How does a small helical protein hold on to a surface that is part oil and part salt? The site in question, on a PIN domain-containing protein from Acidobacteriota, offers helices lined with leucine, valine and alanine, bordered by acidic and basic side chains. A binder has to cover the nonpolar surface while leaving those charges with either water or a partner.

The target sequence: MNIYLDACCLNRLTDDQNQPRIREEAAAVERVFKLVRDGTVQWISSDALADEIDRNPDLERKSGNVALLALASEIIEENDQIAHRAKALHKAGYGVFDALHLACAEAARVDVMLTTDDRFVRKASRGDGRPRVAVRNPLFWSQENSP

The starting design, a 75-residue minibinder: QRRRERRERSEEIIREIAARDDDDLDAWADEVWRRFRDEDRRRGRGRDGGGRISRRVRRVFVLAAEVLRPRRRRQ

The two are predicted to dock like this:
């Protein structure tokens, strides 16, 4: 099983843990990485995620996310096909990075894209832009996919 | 391509340190942080990052090490 993660999934691990939902989502993201360790899932990432991480001015958070990125089994390169698809998704109402991430996840043919951005999840579930990959919050996805 | 090369170098650092057969994950996290801080200074940012990383970021480094290392932690 192949998965794609966006930046907010990674950031959840270093976000302030003073809210129950944030703690639950962080625990879910940790469970996802345990599945990566066990070989149950493979994380396919992209230059789009790597570039977004590199833009973070907070060196501590950036360095943590760079360390996590080393766990990806593949980093796909952006190409013209991905860029064209991302533009179409952006016109359909996705943010610039969200559209690029979804286009990358589609090009990689992952089984699911995970994000903690519930607006992104809702937009994809409505079928905006006809996404070819399911977009799920890791909290609910990991509960359904726990052994 | 310059960003790709930087990313690949950072991944090499992480894999080299994670390949060490040692059980001191705190030392591992400190070494990873030191190398990333040194790399950031080399790029001329001049930021004073202080001495120690936050507890939350240390946990992320430990998680990465646990995922990258062989499943046997002690012999």
């Amino acid at each position: 099983m192949n998965i794609y993660l966006d930046a907010c999934c990674l950031n959840r691990l270093t976000d302030d843990q003073n809210q129950p939902r944030i703690r639950e989502e962080a625990a879910a993201v940790e469970r996802v990485f345990k599945l990566v360790r066990d070989g149950t899932v493979q994380w396919i990432s992209s230059d789009a995620l790597a570039d977004e991480i590199d833009r973070n001015p907070d060196l501590e958070r950036k360095s943590g996310n760079v360390a996590l990125l080393a766990l990806a089994s593949e980093i796909i390169e952006e190409n013209d096909q991905i860029a064209h698809r991302a533009k179409a998704l952006h016109k359909a109402g996705y943010g610039v990075f969200d559209a690029l991430h979804l286009a990358c996840a589609e090009a990689a043919r992952v089984d699911v894209m995970l994000t903690t951005d519930d607006r992104f999840v809702r937009k994809a579930s409505r079928g905006d832009g006809r996404p070819r990959v399911a977009v799920r919050n890791p909290l609910f996805w990991s509960q359904e996919n726990s052994p | 391509q310059r960003r790709r090369e930087r990313r690949e170098r950072s991944e090499e650092i992480i894999r080299e340190i994670a390949a060490r057969d040692d059980d001191d994950l705190d030392a591992w996290a400190d070494e990873v942080w030191r190398r990333f801080r040194d790399e950031d200074r080399r790029r001329g940012r001049g930021r004073d990052g202080g001495g120690r990383i936050s507890r939350r970021v240390r946990r992320v480094f430990v998680l990465a090490a646990e995922v990258l290392r062989p499943r046997r932690r002690r012999q």

Every structure and binding outcome here is computed, and none is measured. Each step makes substitutions in the template, the binder that is best so far. Initially, the binder's third helix lies across the target's Phe33, Gly64, Ala67 and Leu71, its first helix runs past Ala70, and its second meets Leu59 and Ser63.

## Step 1: Positions 3, 63 and 68

Do p.Arg3Ile, p.Leu63Arg and p.Leu68Ile make this a weaker binder? Yes, weaker in the prediction, with no dependable placement on the target. Removing Arg3 should ease repulsion from the target's Arg55, but Leu63 rests on the target's Phe33 and Leu68 on its Leu71. Adding charge to one nonpolar contact and reshaping the other may outweigh that relief.

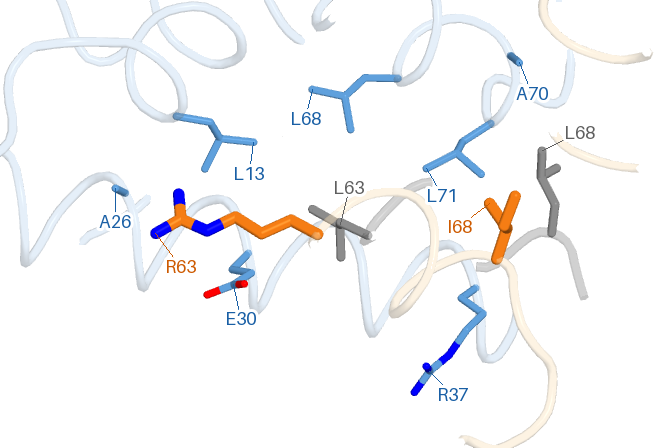
Substitutions p.Leu63Arg and p.Leu68Ile near the target's Glu30, Arg37 and Leu71, with old side chains gray, new ones orange and target residues blue. In every panel, a dashed line is a polar contact in that particular model; the text counts only contacts that most of the models share.

## Step 2: Position 40

Would p.Asp40Tyr make binding worse or better? Neither, by the model. This second-helix position leans on the target's Leu59 as either aspartate or tyrosine. The binder's Trp33 picks up the target's Ser63, but the change brings no clear net benefit and is dropped.

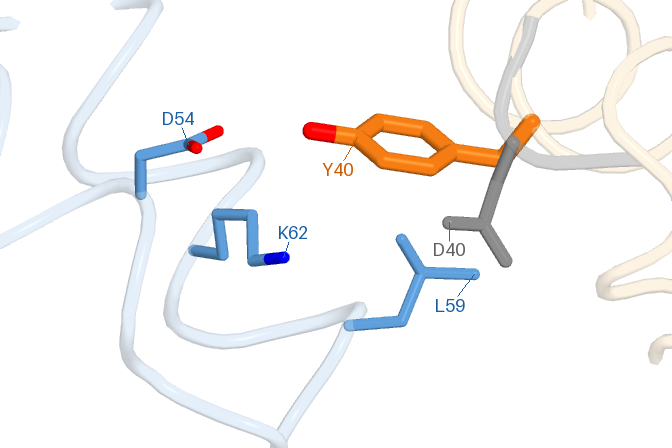
Substitution p.Asp40Tyr beside the target's Leu59 and Lys62.

## Step 3: Position 45

What predicted effect does p.Arg45Ala have on binding? None. The loop arginine sits near the target's Lys62, and alanine makes no lasting contact. Repulsion between flexible, water-exposed charges probably costs little to begin with. The template stays.

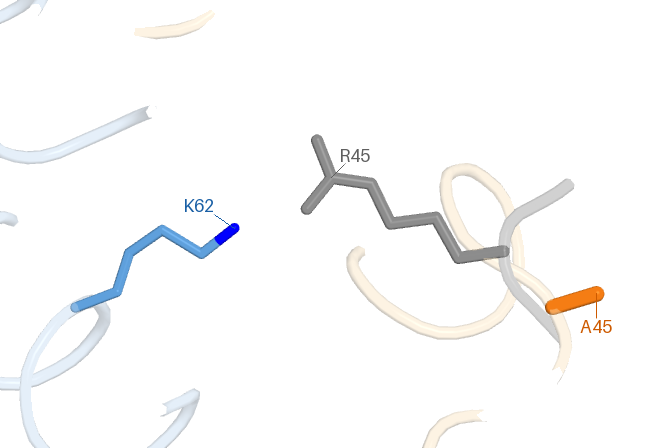
Substitution p.Arg45Ala near the target's Lys62.

## Step 4: Positions 36 and 68

Do p.Phe36Met and p.Leu68His weaken binding? Yes, the prediction is weaker, and the docking becomes uncertain. Phe36 covers the target's Ser63 and Val66, while the binder's Leu68 meets Leu71. Trading a rigid ring for a flexible chain, or leucine for polar histidine, could loosen either contact.

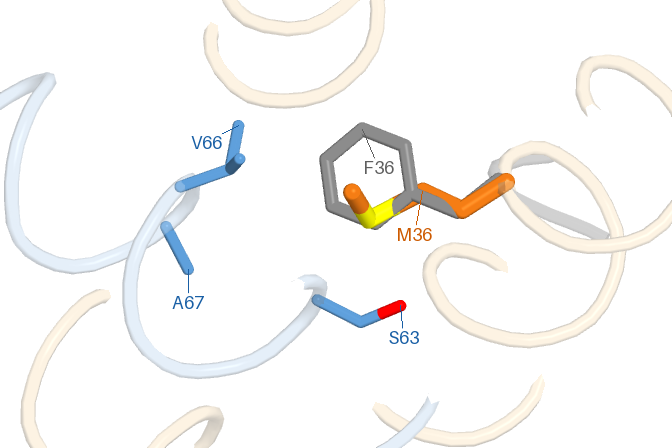
Substitution p.Phe36Met by the target's Ser63, Val66 and Ala67.

## Step 5: Positions 37 and 60

Would p.Arg37Val with p.Val60Tyr be worse or better? Worse, says the model, which cannot settle on an arrangement. The binder's Arg37 lies against the target's Leu59, and Val60 nestles among the target's Leu13, Gly64 and Leu68. Tyrosine may be too large for that recess, though the shortened residue 37 could also matter.

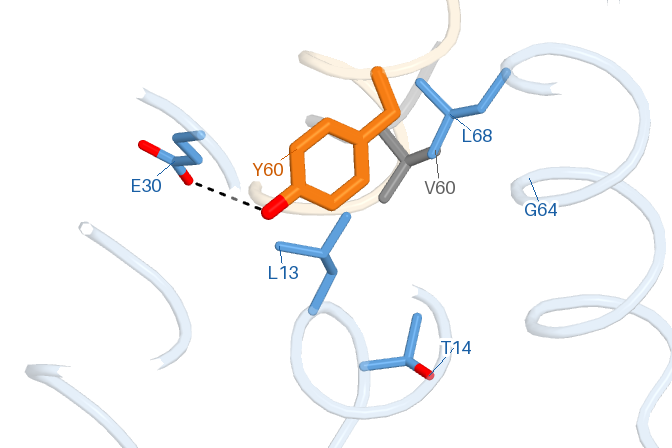
Substitution p.Val60Tyr among the target's Leu13, Gly64 and Leu68.

## Step 6: Positions 10, 14 and 64

What verdict describes predicted binding after p.Ser10Val, p.Ile14Leu and p.Ala64Asp? Decline, with no reliable complex. In the template, Ser10 grazes the target's Val66, Ile14 covers its Ala67 and Ala70, and Ala64 also meets Ala67. Burying aspartate against a methyl group is the likeliest problem, but it is not tested alone.

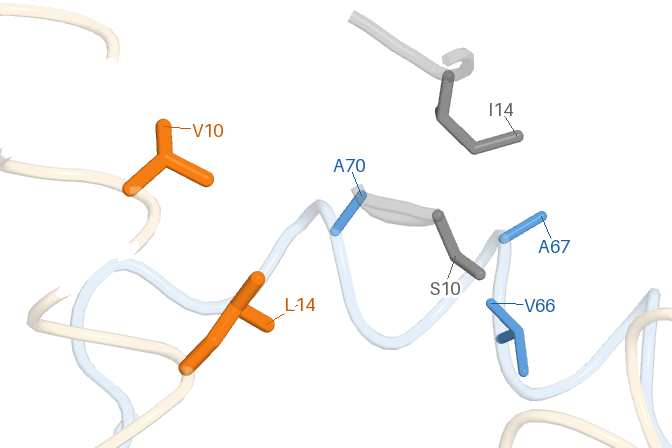
Substitutions p.Ile14Leu and p.Ser10Val near the target's Val66, Ala67 and Ala70, with the variant laid onto the template's pose.

## Step 7: Position 15

Does p.Arg15Lys make a weaker binder? No, predicted binding is about the same. Both residues are long and positive, and both only skim the target's Ala70 from the first helix. The binder's Arg56 newly reaches the target's Gln17, but the template is unchanged.

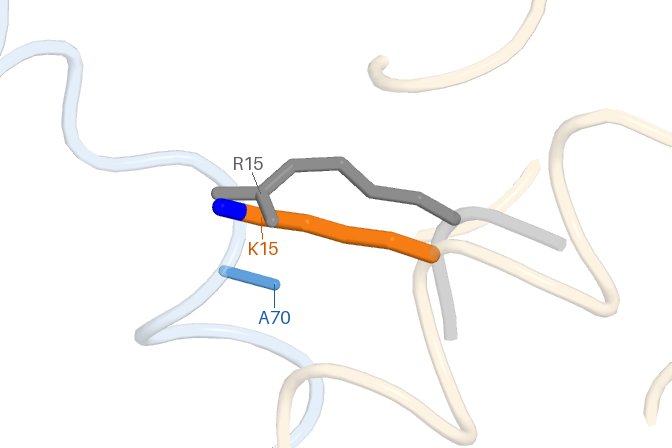
Substitution p.Arg15Lys near the target's Ala70.

## Step 8: Positions 11 and 68

Would p.Glu11Gly and p.Leu68Phe hurt binding or help it? Hurt it, in the prediction, leaving the binder's position unresolved. Glycine removes the side chain that touches the target's Ala70 and tends to destabilize helices, while phenylalanine may crowd the target's Leu71. Either could be responsible.

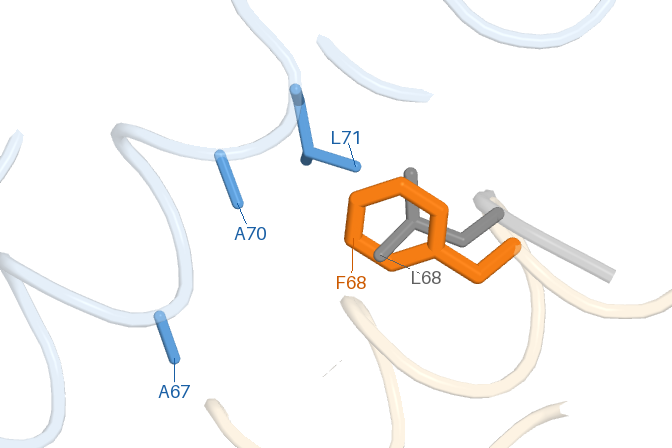
Substitution p.Leu68Phe by the target's Ala67, Ala70 and Leu71.

## Step 9: Position 61

What does p.Phe61Asn do to modelled binding? Decline: this substitution alone leaves no trustworthy docking. The third-helix ring lies over the target's Ser63, Gly64 and Ala67, whose small size exposes a shallow stretch of helix. A short, polar asparagine presumably cannot cover it.

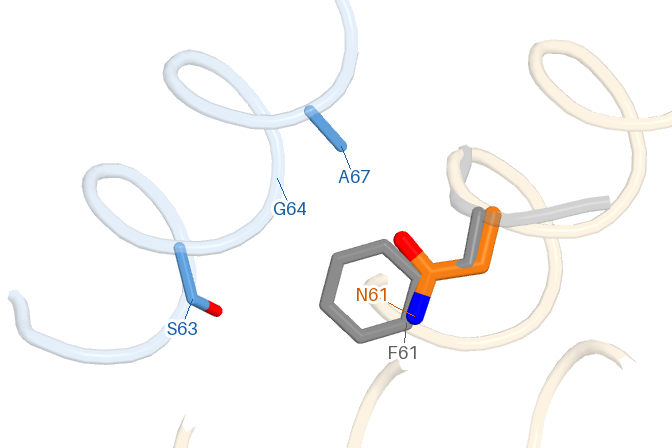
Substitution p.Phe61Asn over the target's Ser63, Gly64 and Ala67.

## Step 10: Positions 7 and 33

Do p.Arg7Met and p.Trp33Asn weaken binding? Yes, as computed, and the placement is again unsure. Arg7 forms a salt bridge with the target's Asp47 and touches its Ala50 and Ile75, while Trp33 spans its Leu59 and Glu60. The variant gives up a charge and a broad ring together, so their costs cannot be separated.

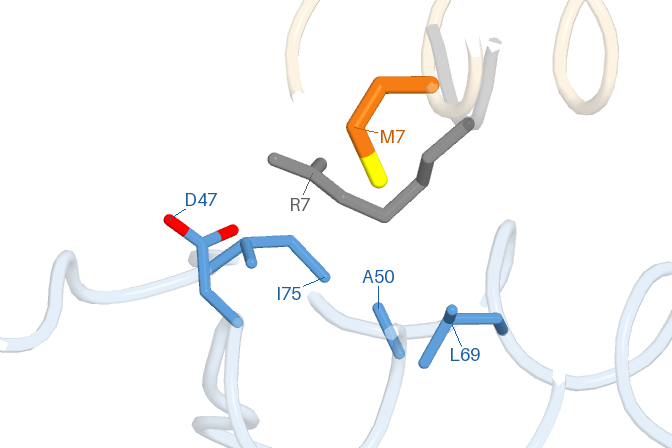
Substitution p.Arg7Met near the target's Asp47, Ala50 and Ile75.

## Step 11: Positions 11 and 56

Would p.Glu11Leu with p.Arg56Lys be worse or better? Better, by prediction, and both enter the template. Leucine extends position 11 from the target's Ala70 to its Leu69, a nonpolar patch that plausibly suits it more than glutamate. Lys56 loses arginine's links to the target's Asp15 and Asp16, but stays against Thr14 and hydrogen bonds to its backbone. The binder's Arg3 also gains a salt bridge with the target's Asp51. Neither substitution can claim the gain alone.

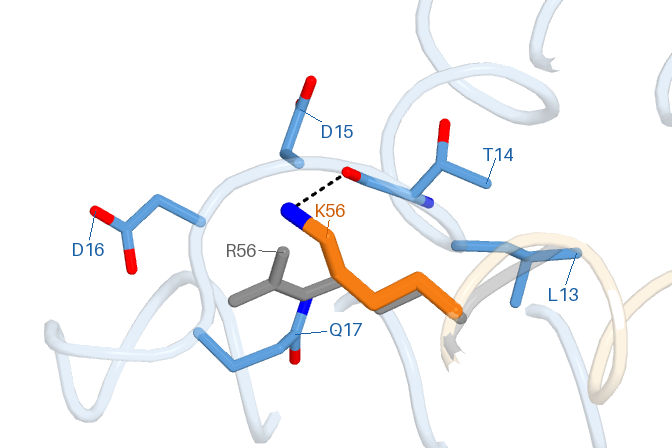
Substitution p.Arg56Lys beside the target's Thr14, Asp15 and Asp16.

## Step 12: Positions 47 and 59

What is the expected binding effect of p.Arg47Trp and p.Arg59His? None. Tryptophan gives a previously unengaged loop position a contact with the target's Leu59, while histidine replaces a salt bridge to the target's Glu30 with a hydrogen bond and side-chain contact. Gains and losses may cancel, and neither substitution is kept.

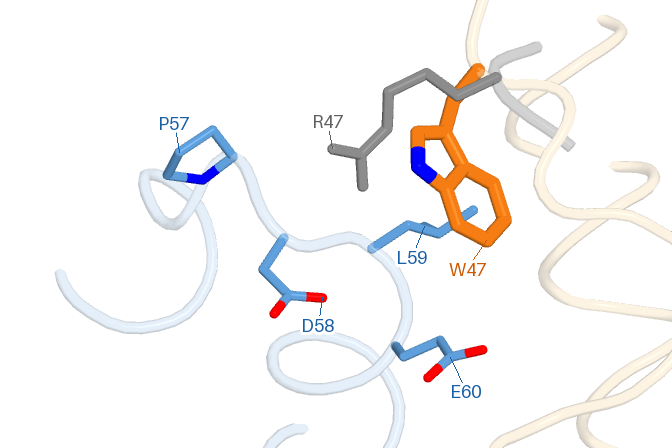
Substitution p.Arg47Trp near the target's Pro57, Leu59 and Glu60.

## Step 13: Positions 14, 40 and 50

Do p.Ile14Val, p.Asp40Phe and p.Gly50Pro make a weaker binder? No, a stronger one in the model, and all are carried forward. Val14 keeps the target's Ala67 and Ala70, Phe40 keeps its Leu59, and Pro50 newly brushes its Glu60, although the binder's Ser54 loses a hydrogen bond there. Proline may stiffen the loop. Phenylalanine should suit a leucine neighbor, but tyrosine made no clear difference here, so the contacts leave the cause open.

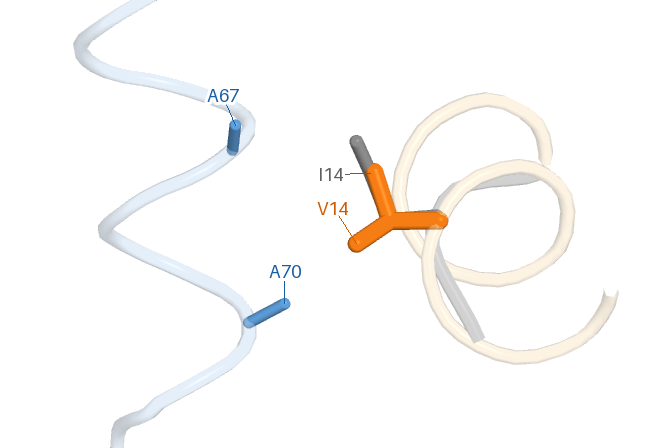
Substitution p.Ile14Val against the target's Ala67 and Ala70.

## Step 14: Positions 10 and 53

Would p.Ser10Asn and p.Ile53Met make binding worse or better? Worse, according to the prediction, so the template stands. Asn10 makes fuller contact with the target's Val66 than serine does, and loop residue 53 skims the target's Glu60 either way. The binder's Ser54 even regains its hydrogen bond. The contacts do not explain the decline, though a polar amide against valine may be a poor match.

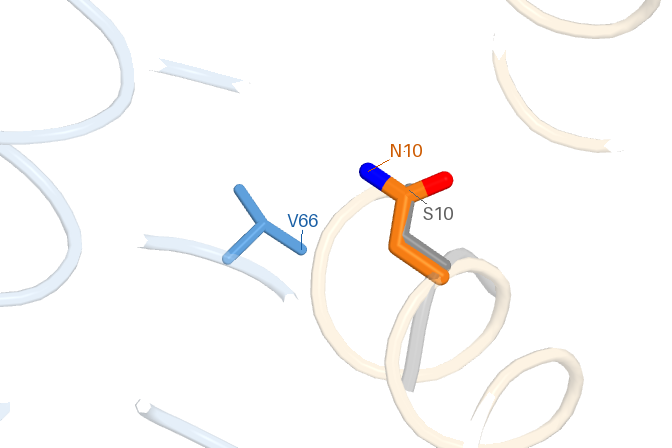
Substitution p.Ser10Asn next to the target's Val66.

## Step 15: Position 49

What verdict sums up p.Gly49Leu for predicted binding? Improvement, and it joins the template. Glycine makes no steady contact, whereas leucine reaches from the loop onto the target's Leu59, and the binder's Ile53 settles against the target's Glu60. Burying leucine against leucine is a likely source of the gain.

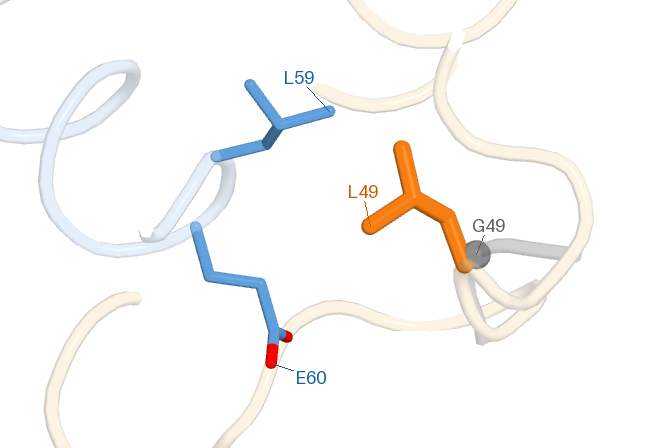
Substitution p.Gly49Leu by the target's Leu59 and Glu60.

## Step 16: Positions 61, 63 and 64

Do p.Phe61Met, p.Leu63Tyr and p.Ala64Pro weaken binding? Yes, the prediction is far weaker, and the binder sits differently. Met61 retains only the target's Ala67. Tyr63 leaves the target's Glu30 and Phe33 to graze its Arg37, and Pro64 shifts from Ala67 to Phe33. Proline may distort the third helix just as the other substitutions disturb its packing. All are discarded.

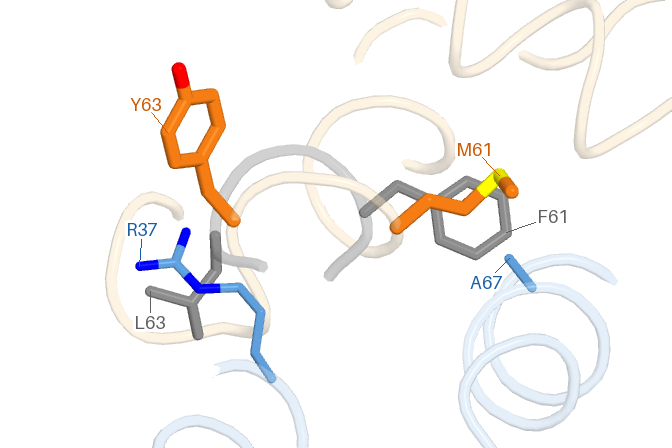
Substitutions p.Phe61Met and p.Leu63Tyr near the target's Arg37 and Ala67, with the template laid onto the variant's pose.

## Step 17: Position 61

Would p.Phe61Val be worse or better? Far worse, as modelled, and it is rejected. Valine loses the target's Ser63 and Gly64 and hardly reaches Ala67, while the binder's Leu11 and Ile53 lose contacts too. Together with the asparagine result, this suggests that being nonpolar is not enough and the ring's size and flatness matter.

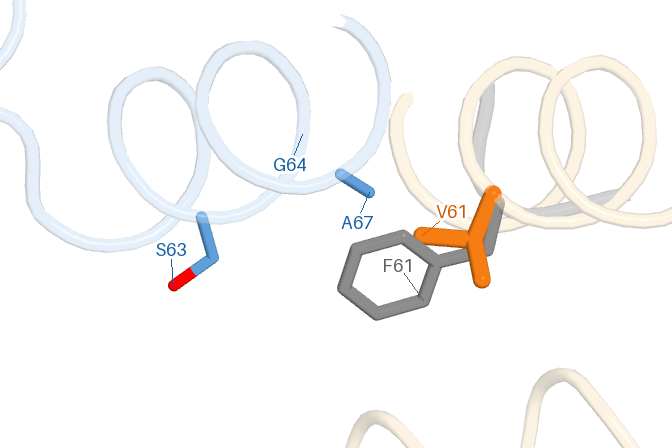
Substitution p.Phe61Val over the target's Ser63, Gly64 and Ala67.

## Step 18: Positions 10 and 48

How do p.Ser10Leu and p.Asp48Ser change predicted binding? Improvement, and both are kept. Leu10 turns a glancing contact with the target's Val66 into a full one, and Ser48 now brushes its Leu59. The binder's Arg7 switches salt bridges from the target's Asp47 to Asp51. Asparagine also reaches Val66, so nonpolar character may be what counts, although no position 10 substitution is tested alone.

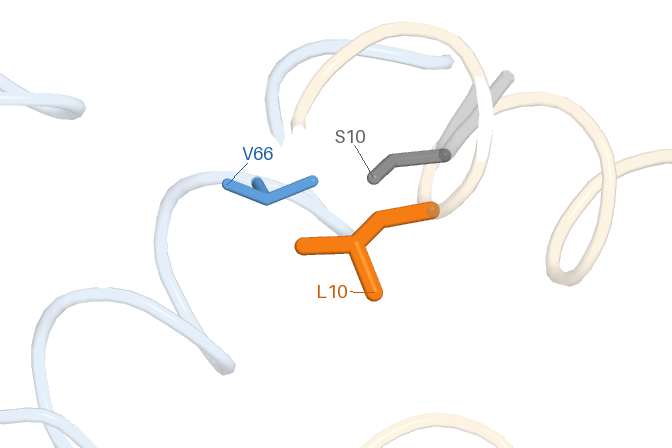
Substitution p.Ser10Leu next to the target's Val66.

## What this target wants

The best design overall comes from step 18: QRRRERRERLLEIVREIAARDDDDLDAWADEVWRRFRDEFRRRGRGRSLPGRISRKVRRVFVLAAEVLRPRRRRQ

It carries p.Ser10Leu, p.Glu11Leu, p.Ile14Val, p.Asp40Phe, p.Asp48Ser, p.Gly49Leu, p.Gly50Pro and p.Arg56Lys. Its predicted binding is far better than that of the starting design, and its interface is modelled with confidence.

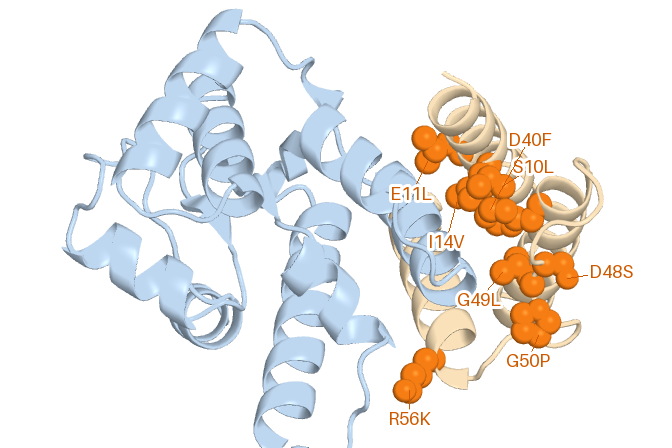
The final complex, with the target pale blue, the binder pale orange and side chains that differ from the start as orange spheres.

The predictions favor a broad aromatic ring at binder position 61, over the target's Ser63, Gly64 and Ala67. Around it they favor compact Val60 and Ala64, with Leu63, Val67 and Leu68 covering the target's Phe33 and Leu71. On the first helix, aliphatic residues at 10, 11 and 14 match the target's Val66, Ala67, Leu69 and Ala70. Leu49 and Phe40 cover the target's Leu59, with Trp33 and Phe36 nearby on its Glu60 and Ser63. Only positions 61 and 49 show their importance through single substitutions.

Charges pair at the rim: binder Arg7 with the target's Asp51 and Asp54, Arg59 with its Glu30, and Arg71 with its Asp38. The single changes tried at rim positions 15 and 45 make little predicted difference. The models argue against shrinking Phe61 and, more tentatively, against putting charge, extra bulk or proline into the third helix's nonpolar face.